# Editing a minibinder against 4-carboxymuconolactone decarboxylase

The target is a Nonomuraea protein annotated as 4-carboxymuconolactone decarboxylase, possibly just one domain of it.

Target sequence: MKEPLNFAMTVEHLFAEVWSREAISDRDRRLLLVGLLVGQGLDEAVEVQLETALRTGDLSAEELRETVVFLTHYAGWARGARLNALAEDLIDRVIMN

The starting design is a helical minibinder of 90 residues: MEEVIRYLRALIEMARRAVRRGSASAALQTFLDILILLNRNGLRDMHDRIAEELRKKVERLEDRVEVGDEIIEFIERLVDELDREDRRRR

Structure prediction before any mutation:
Amino acid sequence: MKEPLNFAMTVEHLFAEVWSREAISDRDRRLLLVGLLVGQGLDEAVEVQLETALRTGDLSAEELRETVVFLTHYAGWARGARLNALAEDLIDRVIMN
Amino acid sequence: MEEVIRYLRALIEMARRAVRRGSASAALQTFLDILILLNRNGLRDMHDRIAEELRKKVERLEDRVEVGDEIIEFIERLVDELDREDRRRR
Repeated sequence: MKEPLNFAMTVEHLFAEVWSREAISDRDRRLLLVGLLVGQGLDEAVEVQLETALRTGDLSAEELRETVVFLTHYAGWARGARLNALAEDLIDRVIMN
Repeated sequence: MEEVIRYLRALIEMARRAVRRGSASAALQTFLDILILLNRNGLRDMHDRIAEELRKKVERLEDRVEVGDEIIEFIERLVDELDREDRRRR
């Protein structure tokens, strides 16, 4: 299955200093993005962001689990269940192995 | 700096997996995470060179995910340069 995306706008926004602005941290921006992607049901994009956060140390396994708990209350039960399964799989692959 | 290089190599492997899965979206998001990491660590020259490579190839990446391998090879070459420079400074 093919999903068309406008990648040029995304790259340009990073070039346009969005991630370098000081009022909020890069960690804050990543958590905001994760919440947005979960709310949109974009599970593959969520996976990328969570795996990056774990591998770079932005989130611990405990923090990721707390993120899942929090987002489940707002994203709905079905999306929360998928997010939990994804998060535990990532923790197993990145932290435990 | 050794830690940053380790993170970059982990992200390169994530991008390689995304390309093998045929996911241009996942590959692009991983490339953007590389840019974020470089910016966070003050590696502005490397950041700008990778961002320019992405800009040149992003439309082809949407059409043919295998273009992601070209981007990965470019990034990997720059990480290897960074790794060599880091070792010389010690």

The site is mostly helical. Target residues Val48, Thr52 and Trp19 offer surface for nonpolar side chains, among the charges of Asp26, Arg30, Glu44, Glu51, Arg55 and Asp58. The starting binder meets it mainly with helices 1 and 2.

All structures and binding outcomes here come from computer prediction, and none has been measured. Each round edits the template, meaning the best design so far, and is compared with it. Edits always refer to the binder, and because they come in groups, no outcome can be assigned to one alone.

## Round 1

Tyr7Gln/Ser23Arg/Asp33Tyr scores below the template, which is still the starting design. No reliable binding pose emerges, so only the old contacts offer clues. Binder Tyr7 rests against target Arg55 and Thr56, and Ser23, in a loop, hydrogen-bonds to target Glu44. On helix 2, binder Asp33 forms a salt bridge with target Arg30 and a hydrogen bond with Thr52. A tyrosine ring may be too bulky for that polar spot.

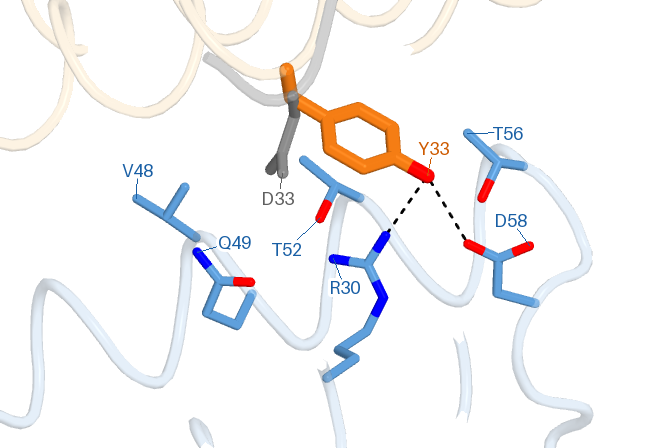
Asp33Tyr near target Arg30, Gln49 and Thr52, with the old side chain gray, the new one orange and target residues blue. Throughout, dashed lines are the polar contacts of just the one model drawn; the text follows the consensus of the predictions, so the two can differ.

## Round 2

Arg40Gln/Glu62Asp also scores below the template, and its placement on the target is uncertain. Binder Arg40, on helix 2, forms salt bridges with target Asp26 and Asp58, despite the nearby positive charge of Arg30. Neutral glutamine cannot replace those bridges. Binder Glu62, on helix 4, only grazes target Phe7, so losing the arginine is the likelier cost.

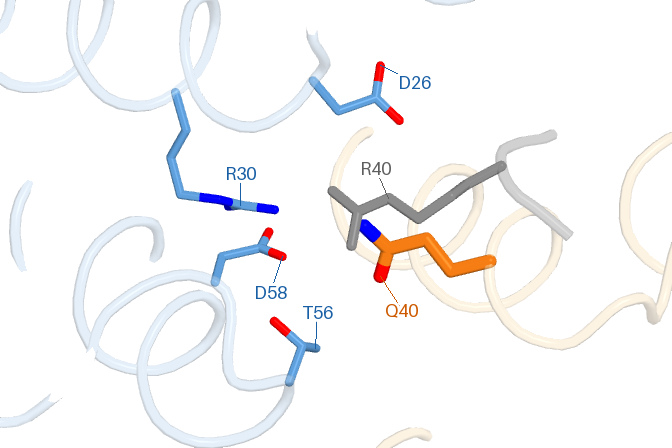
Arg40Gln with target Asp26, Arg30 and Asp58.

## Round 3

With Asp33Arg/Ile36Tyr, the design scores below the template and again has no dependable pose. Arginine at binder position 33 would put a positive charge beside target Arg30, where aspartate supplies a negative one. A turn further along helix 2, Ile36 lies against target Trp19, and tyrosine may fit there less well.

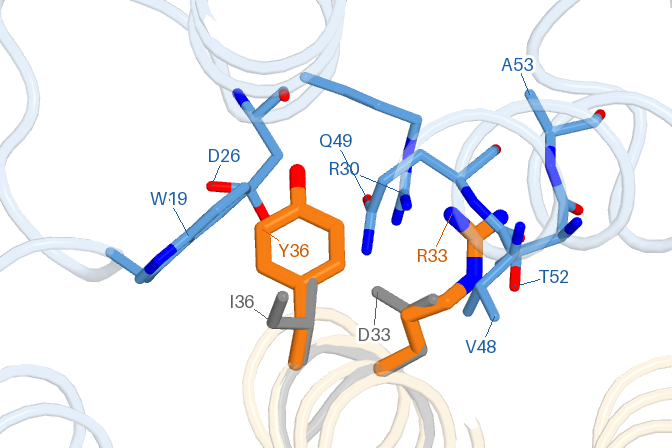
Asp33Arg/Ile36Tyr laid onto the earlier design's pose, with target Trp19, Asp26, Arg30 and Thr52.

## Round 4

Met14Tyr/Thr30Phe scores below the template. Binder Met14, on helix 1, nestles among target Val48, Glu51, Thr52 and Arg55, while binder Thr30, on helix 2, just brushes Val48. Two rigid rings could crowd this area, though the variant's pose is too uncertain to show it.

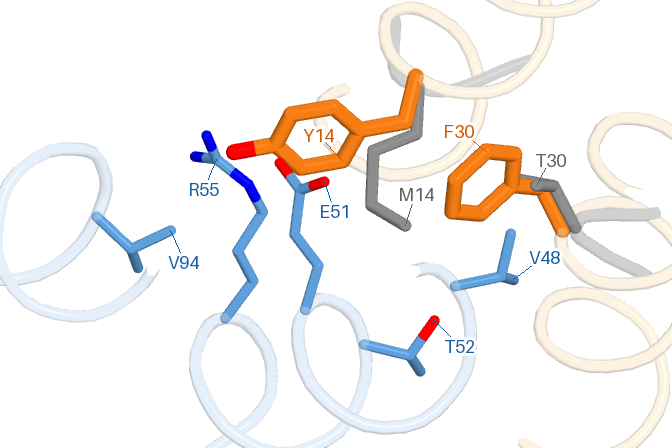
Met14Tyr/Thr30Phe overlaid on the earlier design's pose, with target Val48, Glu51, Thr52 and Arg55.

## Round 5

Gln29Met/Phe31Tyr/His47Arg scores far above the template and replaces it. On helix 2, binder Met29 keeps glutamine's contact with target Ala45 and Val48 but gives up its hydrogen bond to Gln49. A nonpolar side chain plausibly suits those two nonpolar partners better. Binder position 31 has no stable contact with either ring, while Arg47 reaches from helix 3 to target Phe15, which histidine did not.

Elsewhere, binder Leu32, Leu35 and Ile36 gain contact with target Trp19, Phe15 and Asp26, respectively. Closer seating of helix 2 may outweigh the loss of a salt bridge between binder Arg21 and target Glu47.

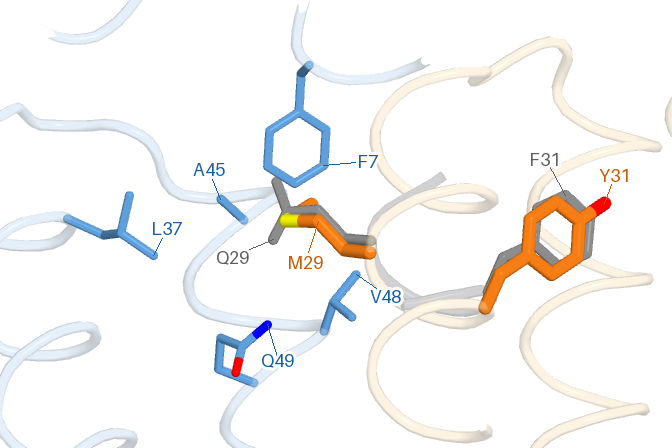
Gln29Met/Phe31Tyr with target Phe7, Ala45, Val48 and Gln49.

## Round 6

Tyr7Arg/Asp33Asn scores above the template, and both edits carry forward. Binder Arg7, on helix 1, touches target Thr56 as tyrosine did and adds a hydrogen bond to its backbone. Binder Asn33 trades the salt bridge with target Arg30 for a hydrogen bond and keeps its contacts with Thr52. Position 33 therefore seems able to do without a charge, provided a compact polar group reaches both partners.

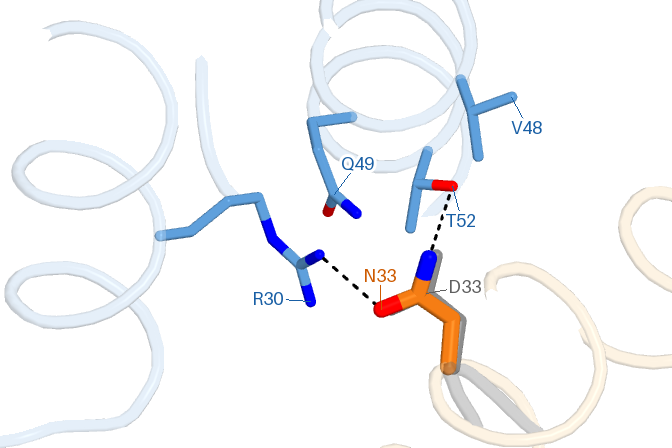
Asp33Asn with target Arg30, Val48, Gln49 and Thr52.

## Round 7

The pair Leu32Val/Asn33Asp scores below the template. Binder Leu32 spans a hydrophobic patch of target Val11, Leu14, Phe15 and Trp19, of which the shorter valine reaches only Val11 and Trp19. Binder Ala26 also loses touch with target Glu44. Asp33 restores the salt bridge to target Arg30, but that does not rescue the pair, perhaps because the packing is thinner.

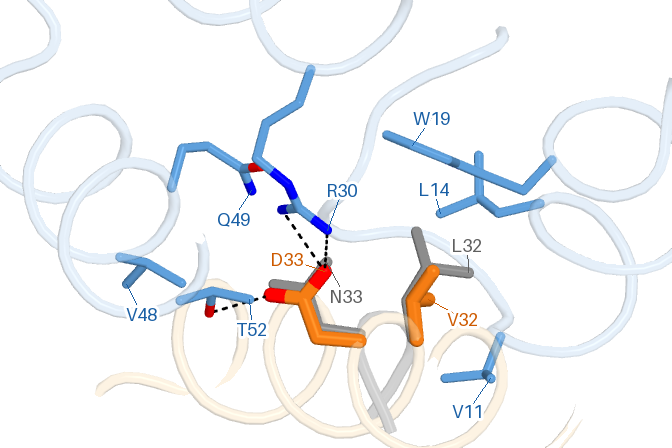
Leu32Val/Asn33Asp with target Val11, Leu14, Trp19, Arg30 and Thr52.

## Round 8

Leu32Met/Ile36Tyr scores far below the template. Binder Met32 holds target Val11, Leu14 and Phe15 but loses Trp19, and Tyr36 meets target Trp19 and Asp26 just as isoleucine does. Binder Arg40 and Val58 even gain contact with target Asp26 and Phe7, respectively. These modest changes do not explain so large a drop.

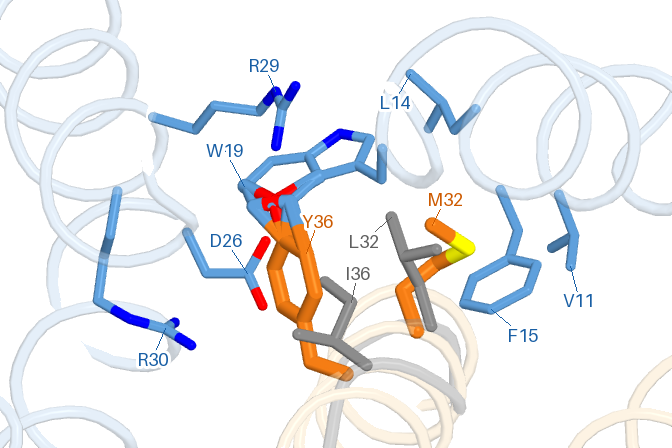
Leu32Met/Ile36Tyr with target Val11, Leu14, Phe15, Trp19 and Asp26.

## Round 9

Ala26Val/Ile36Gln/Val58Tyr likewise scores far below the template. Each new side chain gains contacts: binder Val26 adds target Val48, Tyr58 reaches from a loop to target Phe7, and Gln36 adds target Phe15 and hydrogen bonds to Asp26 and Arg30. However, binder Arg40 loses its salt bridge to target Asp26, and binder Ala10 leaves target Arg55. Glutamine may compete with Arg40 for Asp26 while placing a polar group against aromatic surface.

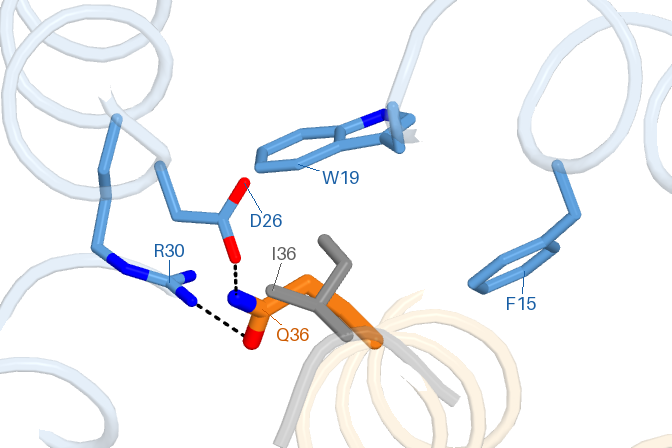
Ile36Gln with target Phe15, Trp19, Asp26 and Arg30.

## Round 10

Editing helix 1 with Met14His/Arg21Phe gives a design that scores far below the template. Binder His14 keeps target Val48 and hydrogen-bonds to Glu51, but no longer reaches Thr52 or Arg55. Binder Phe21 finds no lasting partner, whereas arginine forms a salt bridge with target Glu44. Binder Ile36 gains target Phe15, apparently too little to offset the looser hold of helix 1.

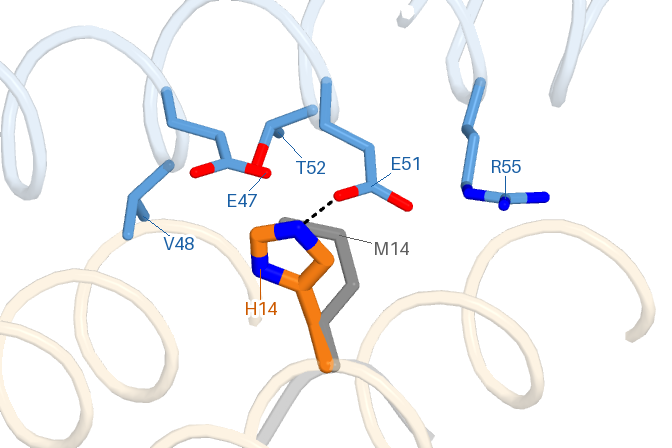
Met14His with target Val48, Glu51, Thr52 and Arg55.

## Round 11

Ser23Asp/Leu35Gln scores far below the template, with no trustworthy pose. Binder Ser23 hydrogen-bonds to target Glu44, which aspartate would be expected to repel. Binder Leu35, on helix 2, leans on target Phe15, and glutamine is a more polar partner for that ring. Either mismatch could contribute.

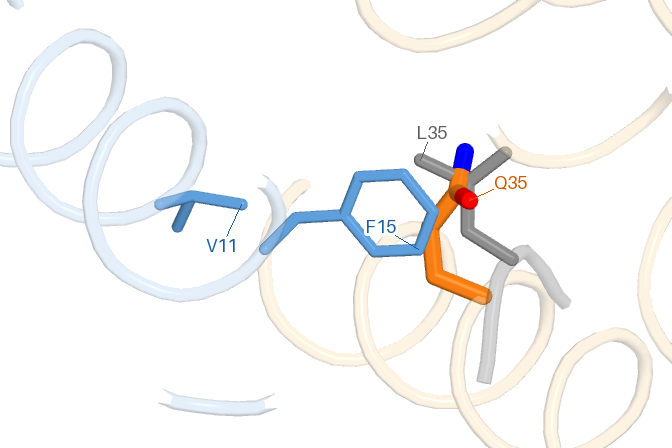
Leu35Gln with target Val11 and Phe15.

## Round 12

The Arg17Tyr/Ile36Phe variant scores far below the template. Binder Arg17, on helix 1, forms a salt bridge with target Glu51, although it lies near the like charges of Arg55 and Arg93. Tyrosine makes no consistent contact. Binder Phe36 keeps target Trp19 and Asp26 and extends to Arg29 and Arg30.

The pose moves, and binder Met29 and Asn33 gain hydrogen bonds around target Gln49 and Val48. Meanwhile binder Arg7 loses its backbone hydrogen bond, and Ala10 and Leu11 part from target Arg55 and Thr52. The gains on helix 2 seem to come at the expense of helix 1.

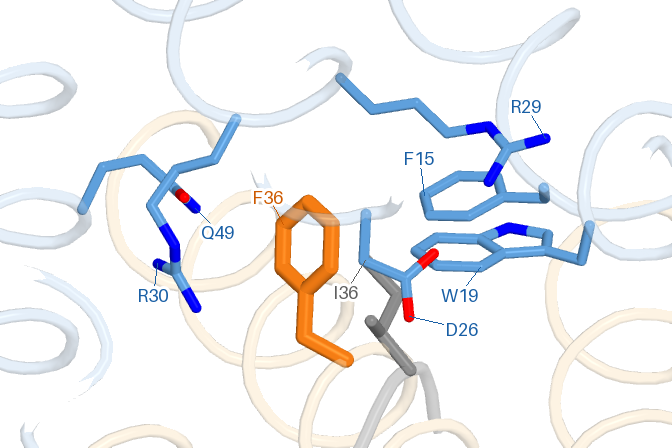
Ile36Phe with target Trp19, Asp26, Arg29 and Arg30.

## Round 13

Leu11Arg/Tyr31Trp scores far below the template. Binder Leu11 sits against target Thr52, whereas arginine only skims Thr52 and Thr56. Binder Trp31, like tyrosine, has no steady partner. The binder shifts, gaining contacts with target Glu47, Val48 and Gln49, but its Arg7 and Ala10 come away from target Thr56 and Arg55. A long, charged residue at position 11 may keep this end of helix 1 from lying close.

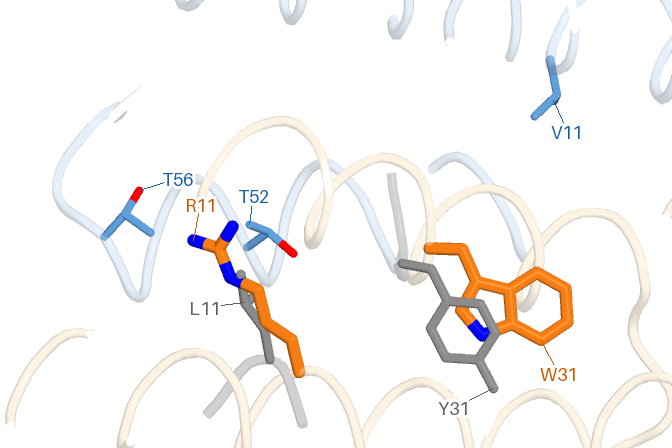
Leu11Arg/Tyr31Trp with target Val11, Thr52 and Thr56.

## Round 14

Met14Leu/Arg40Asp scores far below the template as well. Binder Leu14 retains only target Glu51, which suggests that methionine's reach and flexibility matter as well as its hydrophobicity. Binder Asp40 exchanges the salt bridges to target Asp26 and Asp58 for a like charge beside Asp26. The bridge from binder Arg21 to target Glu44 also disappears.

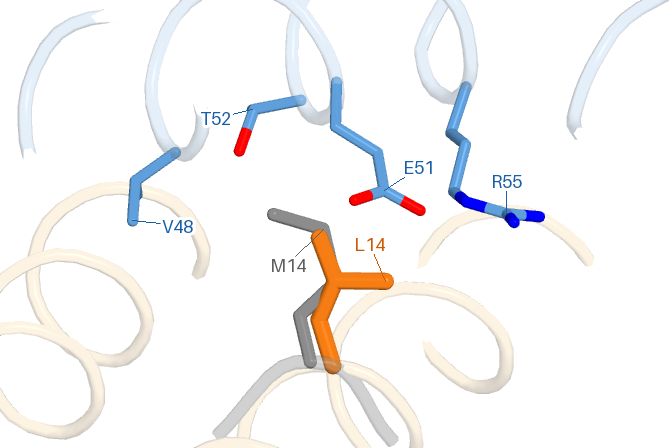
Met14Leu with target Val48, Glu51, Thr52 and Arg55.

## Round 15

Leu32Ile/Val67His scores above the template and takes its place. Binder Ile32 keeps target Phe15 and exchanges Val11, Leu14 and Trp19 for Glu12. Position 67, on binder helix 4, has no stable target contact before or after.

The pose shifts, bringing binder Leu28 and Tyr31 against target Glu12, and binder Leu11 against target Thr56. Binder Ala26, Leu35 and Ile36 lose target Glu44, Phe15 and Asp26, respectively. The gain may come from this reseating. Branching near the backbone is unlikely to be the whole reason, since valine shares it and scores below its template in round 7, albeit with another edit.

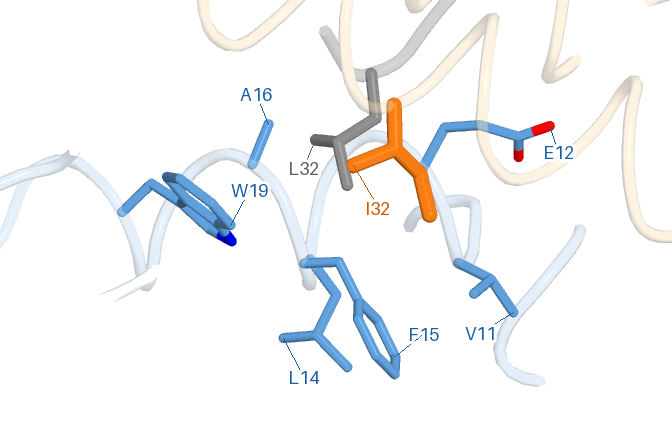
Leu32Ile with target Val11, Glu12, Leu14, Phe15 and Trp19.

## Round 16

Leu35Asn/Arg40Leu scores far below the template and cannot be placed with confidence. Binder Leu35 now lies along target Glu12 and Ala16, a surface that the smaller, polar asparagine would probably cover less well. Leucine at binder position 40 cannot form salt bridges with target Asp26 and Asp58, so helix 2 may lose both packing and charge pairing.

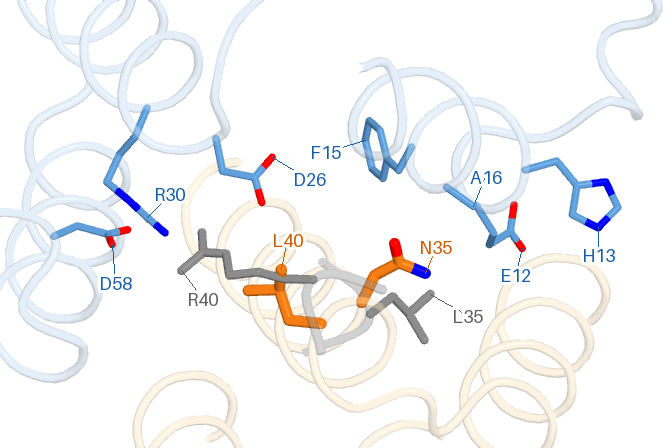
Leu35Asn/Arg40Leu with target Glu12, Ala16, Asp26 and Asp58.

## What the target wants from a binder

The best design is the template from round 15, carrying Tyr7Arg/Gln29Met/Phe31Tyr/Leu32Ile/Asp33Asn/His47Arg/Val67His. It scores far above the start, and its predicted interface is confident.

Final sequence: MEEVIRRLRALIEMARRAVRRGSASAALMTYINILILLNRNGLRDMRDRIAEELRKKVERLEDRVEHGDEIIEFIERLVDELDREDRRRR

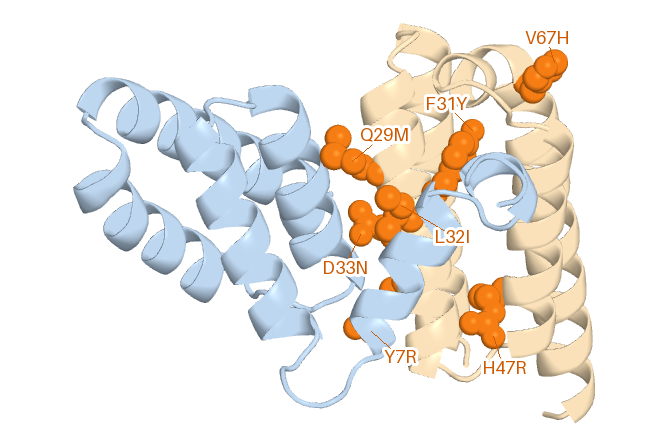
The whole final complex, with the target pale blue, the binder pale orange and side chains that differ from the start as orange spheres.

On binder helix 1, the predictions favor Arg7 bonding to the backbone of target Thr56, nonpolar Leu11 against target Thr52 and Thr56, and flexible Met14 over target Val48 and Glu51. Binder Arg17 and Arg21 pair with target Glu51 and Glu44, and small, neutral Ser23 also bonds to Glu44.

On helix 2, they favor aliphatic side chains: binder Met29 against target Ala45 and Val48, and binder Leu28, Ile32, Leu35 and Ile36 along the stretch from target Val11 to Trp19. Binder position 33 suits a compact hydrogen-bonding residue between target Arg30 and Thr52, and position 40 a positive charge for target Asp26 and Asp58. In the final pose, binder Asn39 bonds to target Glu17 and Ser20, while binder Arg47 and Arg64 form salt bridges with target Glu17 and Glu12, respectively.

Although no edit is tested alone, the predictions argue against rings at binder positions 14, 33 and 36, polar replacements at 11, 35 and 36, and removing the arginines at 17, 21 or 40. They also disfavor like charges facing target Asp26, Arg30 or Glu44, and new contacts that cost helix 1 its hold on the target.